# A nanobody against a Rhodobacterales toxin

Target toxin: MKDLRLSDRAQSDMAEIWTYSFETFGAVQAERYIRDIHSVFIALCTGSARWHPADDLRQGYRRARVGSHFVFFVETGDAVEVVRVLHQRMDAGRWV

Starting nanobody (VHH): QVQLVESGGGLAQAGGSLRLSCAASGRTLFIATMAWFRQPPGKEREFVAAGINPEGTTYYADSVKGRFTISRDNAKNTVYLQMNSLKPEDTAVYYCAAGWSLRVRRPDKYDYWGQGTQVTVSS

The site comprised the toxin's N-terminal segment (Met1 to Leu6) and helical surfaces running from Asp8 to Thr19 and from Glu31 to Cys45. Residues are numbered sequentially along each chain, not by an antibody scheme.

In the starting binder, CDR3 covered the N-terminal segment: Trp100 and Leu102 made hydrophobic contacts, while Ser101, Arg103 and Lys109 gathered around the toxin's Asp3. Phe30 of CDR1 lay against the toxin's Trp18, and Pro54 of CDR2 against its Arg35 and His38.

All structures and changes in binding were computed, and none was checked by measurement. Each mutant was made from the current lead, initially the starting nanobody.

## CDR3 and the toxin's N-terminus

After R103Y/D111P, the binder was predicted to hold the toxin far more loosely than the current lead did. Binder Arg103 had hydrogen-bonded to the backbone of target Met1 and lain against target Asp3. Tyrosine kept only the Asp3 contact and brought no charge to complement it. Proline removed a marginal contact with target Gln11 and may also have strained CDR3.

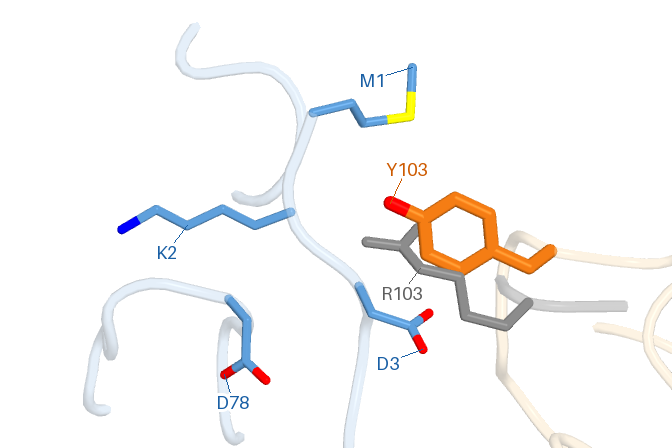
R103Y beside target Met1, Lys2 and Asp3, with the old side chain in gray, the new one in orange and target residues in blue. Only one of the repeated predictions is pictured each time, with dashes for its possible hydrogen bonds; a bond that most other predictions lack is treated as absent in the text.

With N53H/R103H included, the binder was expected to fall far short of the current lead. Position 53 only grazed target His38 before and after. Histidine at 103, like tyrosine, stayed against target Asp3 without the Met1 bond, and binder Leu102 again lost target Leu4. A ring here may disturb the neighboring packing.

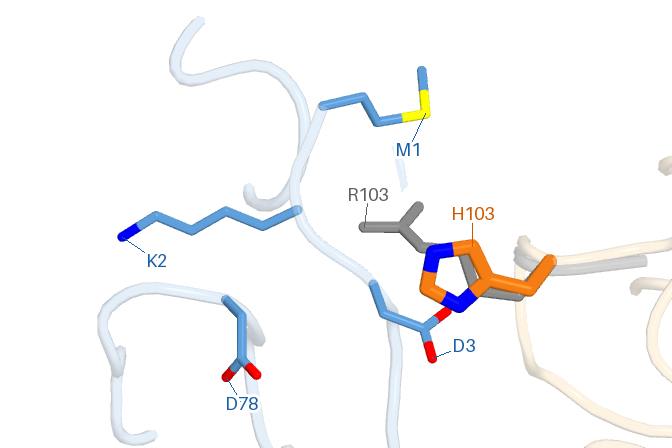
R103H with target Met1, Lys2 and Asp3.

Mutant R27P/L29F/L102I was predicted to lower affinity. Binder Leu102 had fitted among the toxin's Met1, Leu4, Ile42 and Cys45. Isoleucine, which branches closer to the backbone, kept Met1 and the backbone hydrogen bond to Asp3 but lost the rest, suggesting a poorer fit. In CDR1, Pro27 rested on target Ala15, and position 29 stayed out of the interface.

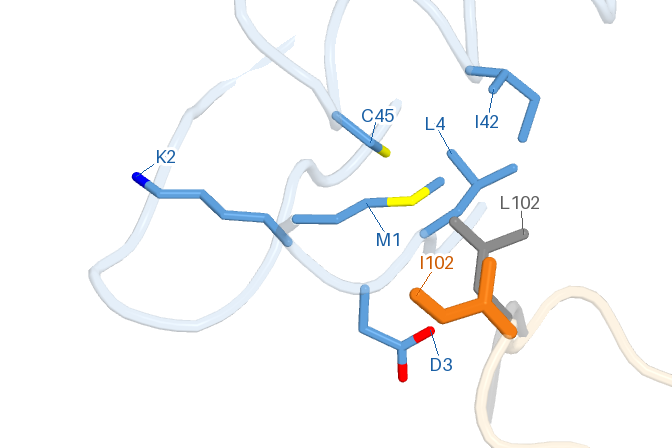
L102I among target Met1, Asp3, Leu4, Ile42 and Cys45.

Benchmarked against the current lead, F30V/N53S ranked about equally for predicted binding and was not kept. Valine preserved the contact with target Trp18 and added Ile34, so this patch apparently did not require an aromatic partner. Binder Ser53 remained at the fringe of target His38.

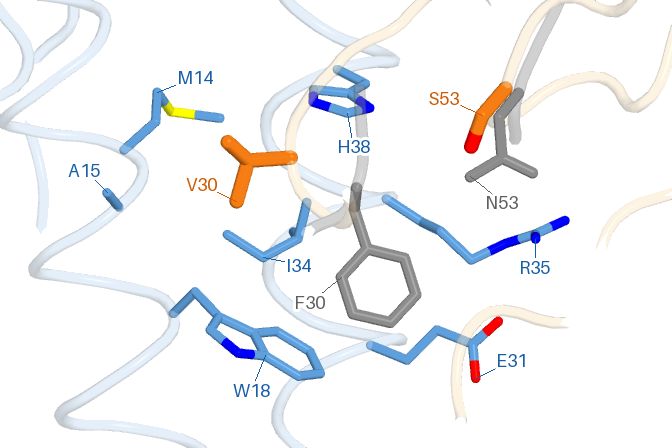
F30V and N53S near target Trp18, Ile34 and His38.

After F30L/S101Y/L102N, the modelled hold on the toxin was far weaker than the current lead's. No reliable binding mode emerged, so the new contacts were unknown. Plausibly, tyrosine could not reproduce binder Ser101's hydrogen bond to target Asp3, and polar asparagine was a poor match for the hydrophobic surroundings of position 102.

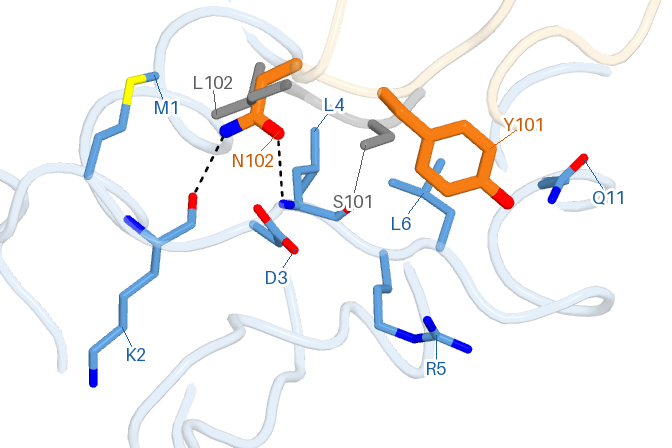
L102N and S101Y beside target Met1, Asp3, Leu4 and Leu6.

Carrying E55T/R103M, the binder was expected to track the current lead closely, and the lead was retained. Thr55 gave up a hydrogen bond to target Ser39, and Met103 lost the bond to target Met1 while still lying against Asp3. Neither bond therefore seemed essential. Methionine's long, flexible chain may have substituted for the aliphatic part of arginine.

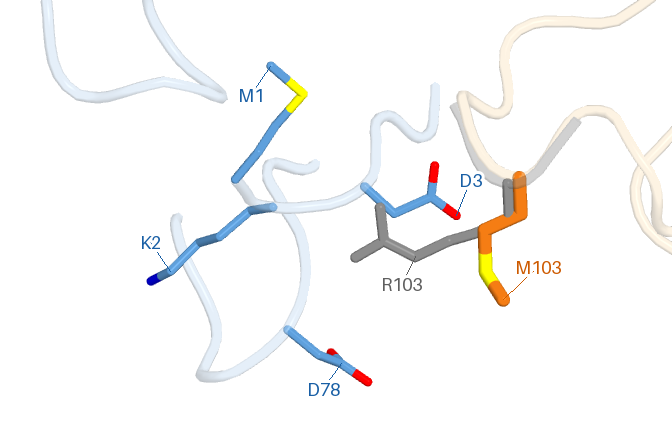
R103M with target Met1, Lys2 and Asp3.

Mutant I52T/L102W/R103Q was computed to reduce affinity. Trp102 spread across the toxin's Met1, Asp3, Leu4, His38 and Ile42, but Gln103 hardly reached Asp3 and Thr52 lost a faint contact with His38. Binder Trp100 also left target Gln11, and framework Asn74 left target Glu31. The bulky indole may have gained its contacts by displacing other parts of the binder.

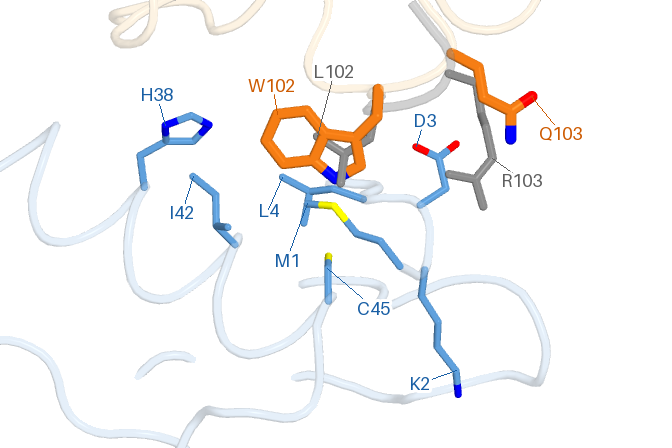
L102W and R103Q near target Met1, Asp3, Leu4, His38 and Ile42.

## CDR3 and CDR1 along the helices

Compared with the current lead, W100Y/K109R ranked higher for predicted binding and became the new lead. Tyr100 kept tryptophan's contacts with target Leu6 and Gln11 but not His38, and Arg109 preserved the salt bridge to target Asp3. Binder Arg27 gained a salt bridge to target Asp8 and a hydrogen bond to Gln11, while binder Asn74 released target Glu31. The smaller ring may have let CDR1 settle against the helix, although neither mutation was tested alone.

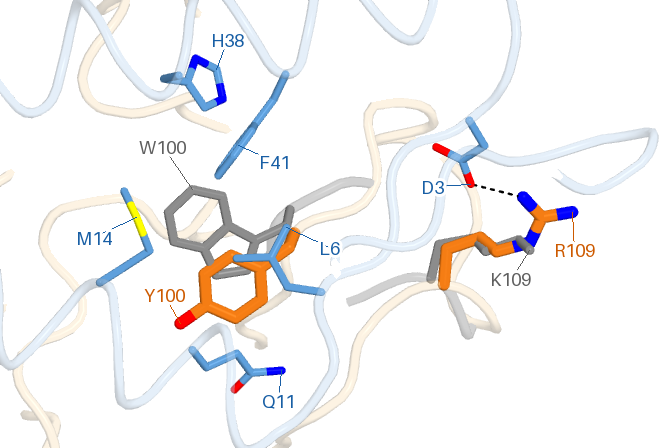
W100Y and K109R with target Asp3, Leu6, Gln11 and His38.

After Y100V/L102A, the binder was predicted to grip less tightly than the current lead, and it docked differently. Val100 moved to the toxin's Trp18, Glu31 and Ile34, and Ala102 to its Ala27, Val28 and Glu31. Shrinking both side chains probably left too little hydrophobic surface to anchor CDR3 at the N-terminal segment.

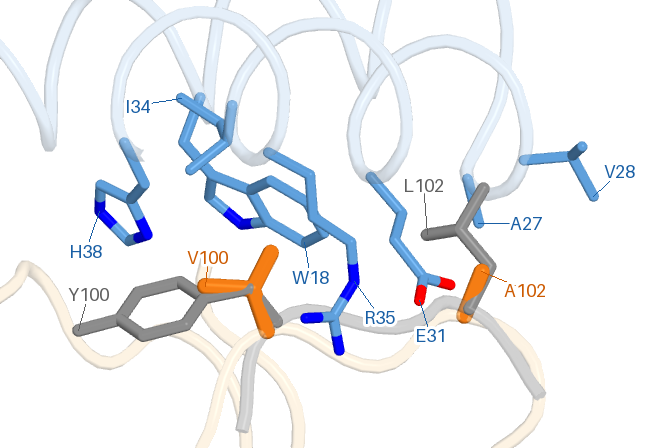
L102A and Y100V near target Trp18, Ala27, Val28, Glu31 and Ile34, with the old binder laid onto the new pose.

With F30Y/I52V/Y100L, the binder was expected to underperform the current lead by a wide margin, and it could not be placed reliably on the toxin. The mutations removed the ring lying against target Leu6 and Gln11, added a hydroxyl to the ring beside target Trp18 and Ile34, and trimmed a peripheral residue. Their separate effects were unresolved.

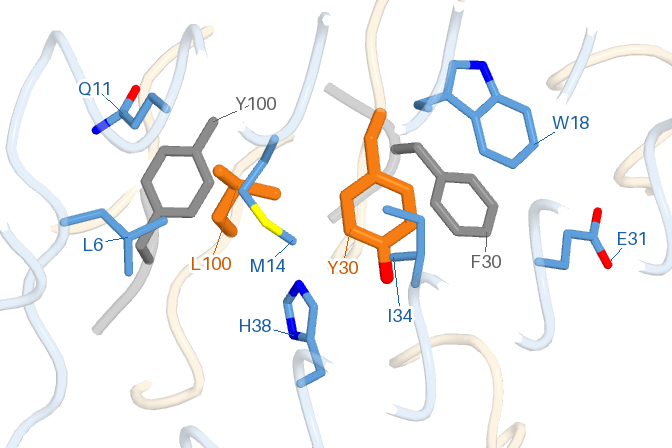
F30Y and Y100L with target Leu6, Gln11, Trp18 and Ile34.

Mutant T28G/I31R/P54Y was predicted to leave affinity about unchanged and was not carried forward. Binder Arg31 exchanged packing against target Met14 and His38 for a salt bridge to target Glu31, while Tyr54 covered the toxin's Met14, Ile34 and His38. However, Gly28 lost target Trp18, and binder Arg27 lost target Asp8 and Gln11. Gains and losses apparently cancelled.

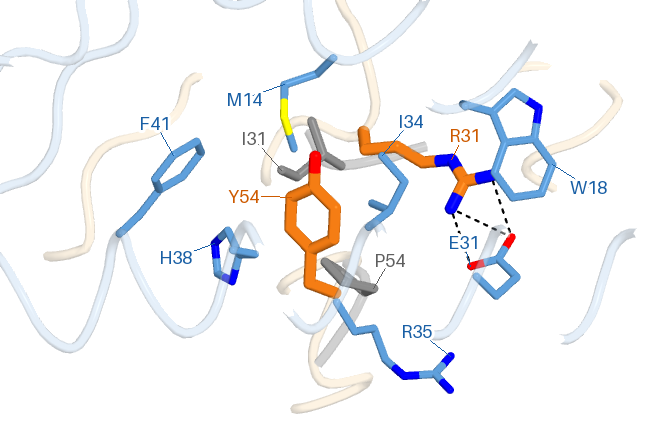
P54Y and I31R among target Met14, Glu31, Ile34 and His38.

Set against the current lead, R27S/F30Y ranked far lower for predicted binding. Serine had neither the length nor the charge to replace binder Arg27's salt bridge to target Asp8, and the hydrogen bonds to Gln11 and Ser12 went too. Tyr30 kept target Ile34 but lost Trp18 and Glu31. CDR1 thus gave up both polar and hydrophobic contacts.

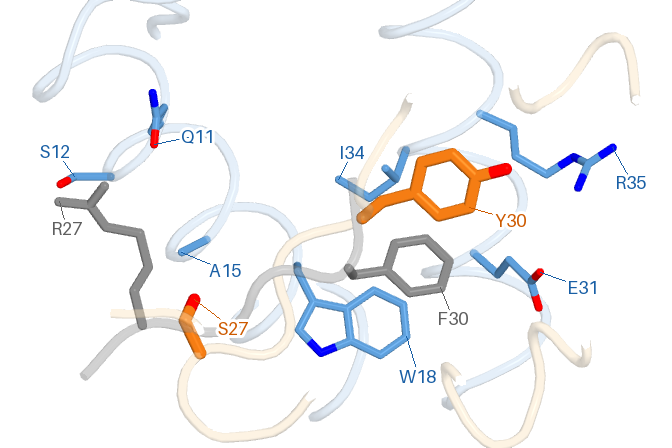
F30Y and R27S near target Gln11, Ser12, Ala15, Trp18 and Ile34.

After F30I/T57I/R109K, the binder was predicted to hold the toxin more tightly than the current lead, and replaced it. Ile30 kept target Trp18 but lost Glu31 and Ile34, position 57 stayed outside the interface, and the restored Lys109 still paired with target Asp3. Binder Glu55 gained packing against target His38, but the contacts did not clearly explain the improvement.

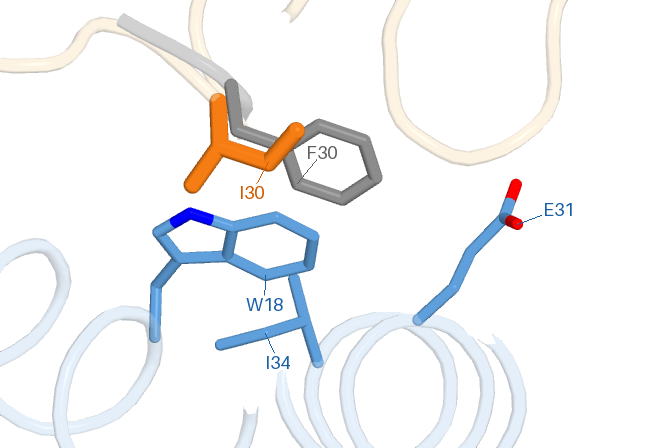
F30I beside target Trp18, Glu31 and Ile34.

## The polar contacts around Asp3 and Gln11

With R103F/Y112H present, the binder was expected to trail the current lead by far. Phe103 lay against target Asp3 without bonding to Met1, like the earlier rings at this position. The shorter His112 lost tyrosine's hydrogen bond to target Gln11, so both mutations removed a polar link.

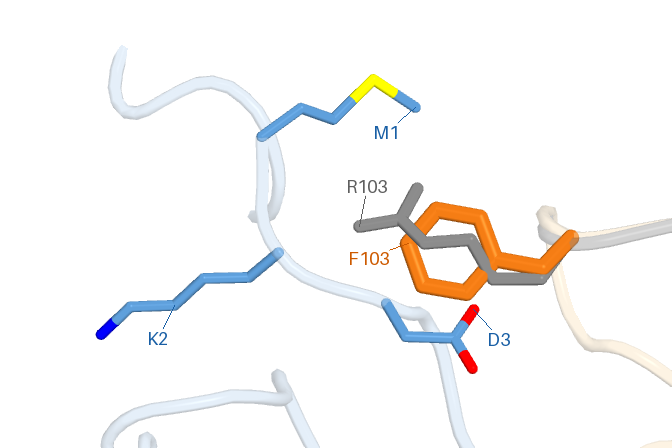
R103F with target Met1, Lys2 and Asp3.

Mutant I31P/S101Y was computed to lower affinity sharply. Pro31 kept target Met14 and Ile34 and added Trp18 and a backbone hydrogen bond to His38. Tyr101, however, lost serine's bond to target Asp3, and binder Arg27 lost its bonds to target Gln11 and Ser12. Position 101 may need a small side chain, though proline could also have reshaped CDR1.

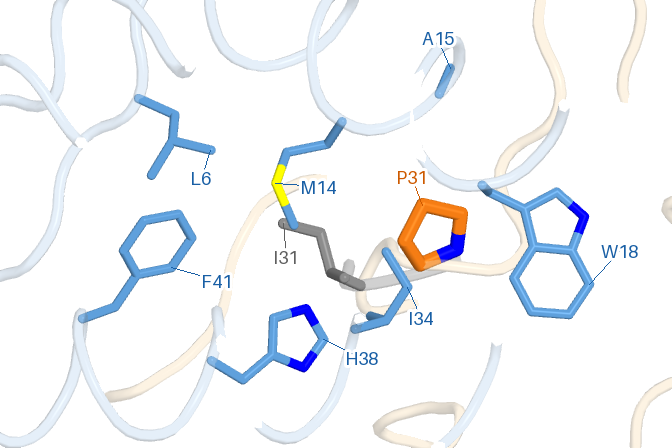
I31P among target Met14, Trp18, Ile34 and His38.

Relative to the current lead, I30F/R103N ranked lower for predicted binding. Phenylalanine touched target Trp18 as isoleucine had. Asn103 hydrogen-bonded to target Asp3 but gave up the Met1 bond and arginine's packing against Asp3. A short, neutral side chain was perhaps an incomplete substitute, although the reversion at 30 may have contributed.

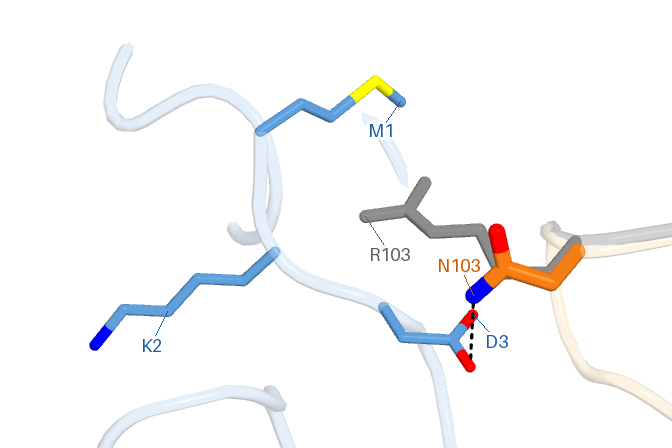
R103N with target Met1, Lys2 and Asp3.

After E55S/Y100W/R103K, the predicted grip was much looser than the current lead's. Ser55 lost target His38, and Lys103 kept the positive charge but not the bond to target Met1. Trp100 reached the toxin's His38 and Phe41, yet binder Arg27 lost target Asp8 and Gln11. This reversed the shift seen with W100Y/K109R, supporting the inference that tyrosine at 100 helped position CDR1.

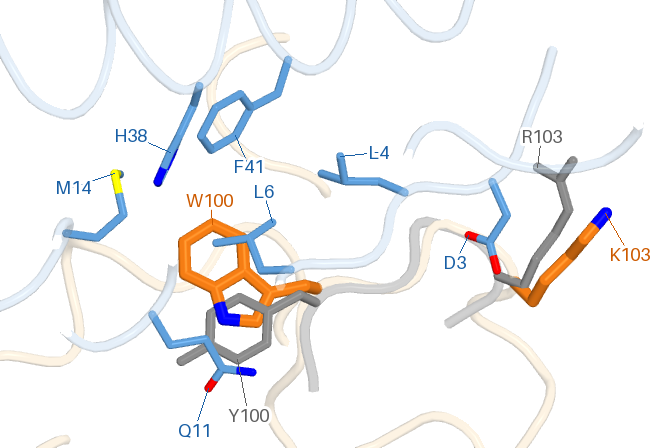
Y100W and R103K with target Asp3, Leu6, Gln11, His38 and Phe41.

## CDR1 and the surface between the helices

With I30W/I31Y included, the binder was expected to outbind the current lead, and this mutant took its place. Trp30 extended from target Trp18 to Glu31 and Ile34. Tyr31 kept target Met14 and Ile34, added Leu6, His38 and Phe41, and hydrogen-bonded to His38. Binder Tyr112 also gained a bond to target Asp8. Together, the larger rings probably filled this mostly hydrophobic surface more completely than the isoleucines had.

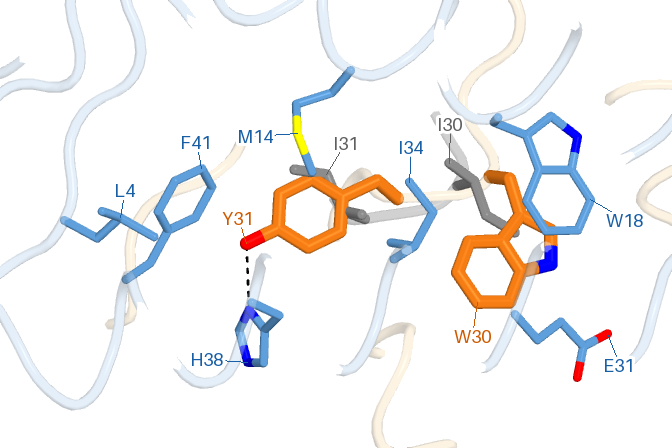
I31Y and I30W among target Met14, Trp18, Ile34, His38 and Phe41.

Mutant Y31D/R103Y/Y112M was predicted to lower affinity greatly and gave no dependable model of the complex. Asp31 put a charge where a ring had met the toxin's Leu6, Met14 and Phe41, Tyr103 removed the charge beside target Asp3, and Met112 lacked the hydroxyl for bonding to target Asp8 and Gln11. Any of these could have contributed.

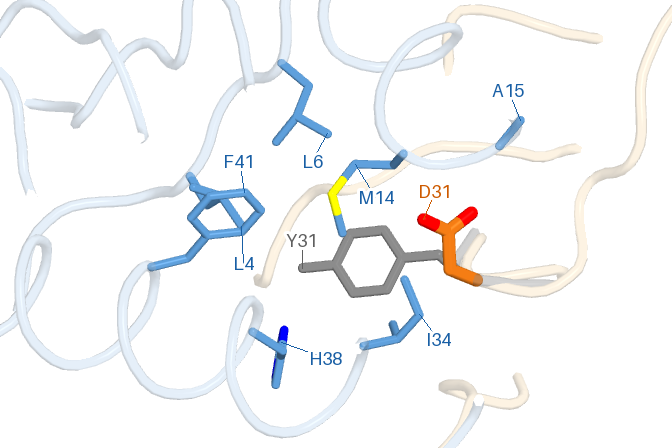
Y31D near target Leu6, Met14, Ile34, His38 and Phe41, with the mutant laid onto the earlier design's pose.

## The overall lead

The best design carried F30W/I31Y/T57I/W100Y relative to the start. It was predicted to bind far better than the starting nanobody, with a confidently modelled interface.

Final nanobody: QVQLVESGGGLAQAGGSLRLSCAASGRTLWYATMAWFRQPPGKEREFVAAGINPEGITYYADSVKGRFTISRDNAKNTVYLQMNSLKPEDTAVYYCAAGYSLRVRRPDKYDYWGQGTQVTVSS

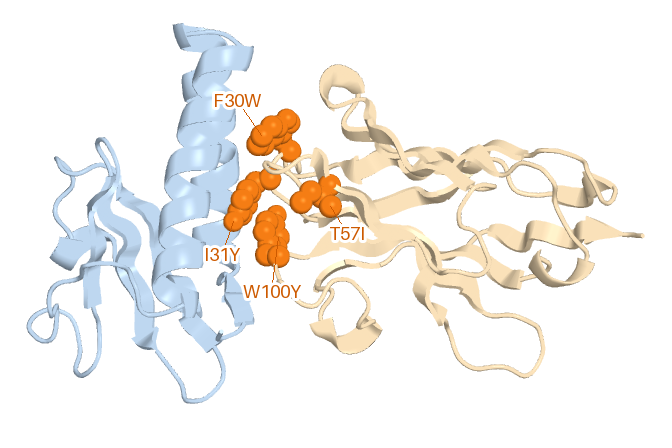
The final complex, with the target in pale blue, the binder in pale orange and side chains that differ from the start as orange spheres.

## What the toxin wants from a binder

At the toxin's N-terminus, the predictions favored leucine at binder position 102, against Met1, Leu4 and Ile42, with Ser101, Arg103 and a basic residue at 109 around Asp3. Along the helices, they favored binder Trp30 against target Trp18 and Ile34, and binder Tyr31 against target Met14, His38 and Phe41. Tyrosine was preferred at 100, beside target Leu6 and Gln11, with binder Arg27 and Tyr112 bonding to target Asp8 and Gln11. CDR2 contributed Pro54 and Glu55 near target His38 but appeared more tolerant of change.

Because mutations came in groups, the cautions are inferences. The predictions argued against rings at binder position 103, where only methionine appeared in a mutant that kept pace. They also disfavored tyrosine at 30 or 101, aspartate at 31, aliphatic residues at 100, and replacing Arg27, Leu102 or Tyr112. Added bulk was favored where it filled the hydrophobic surface while leaving the surrounding polar contacts intact.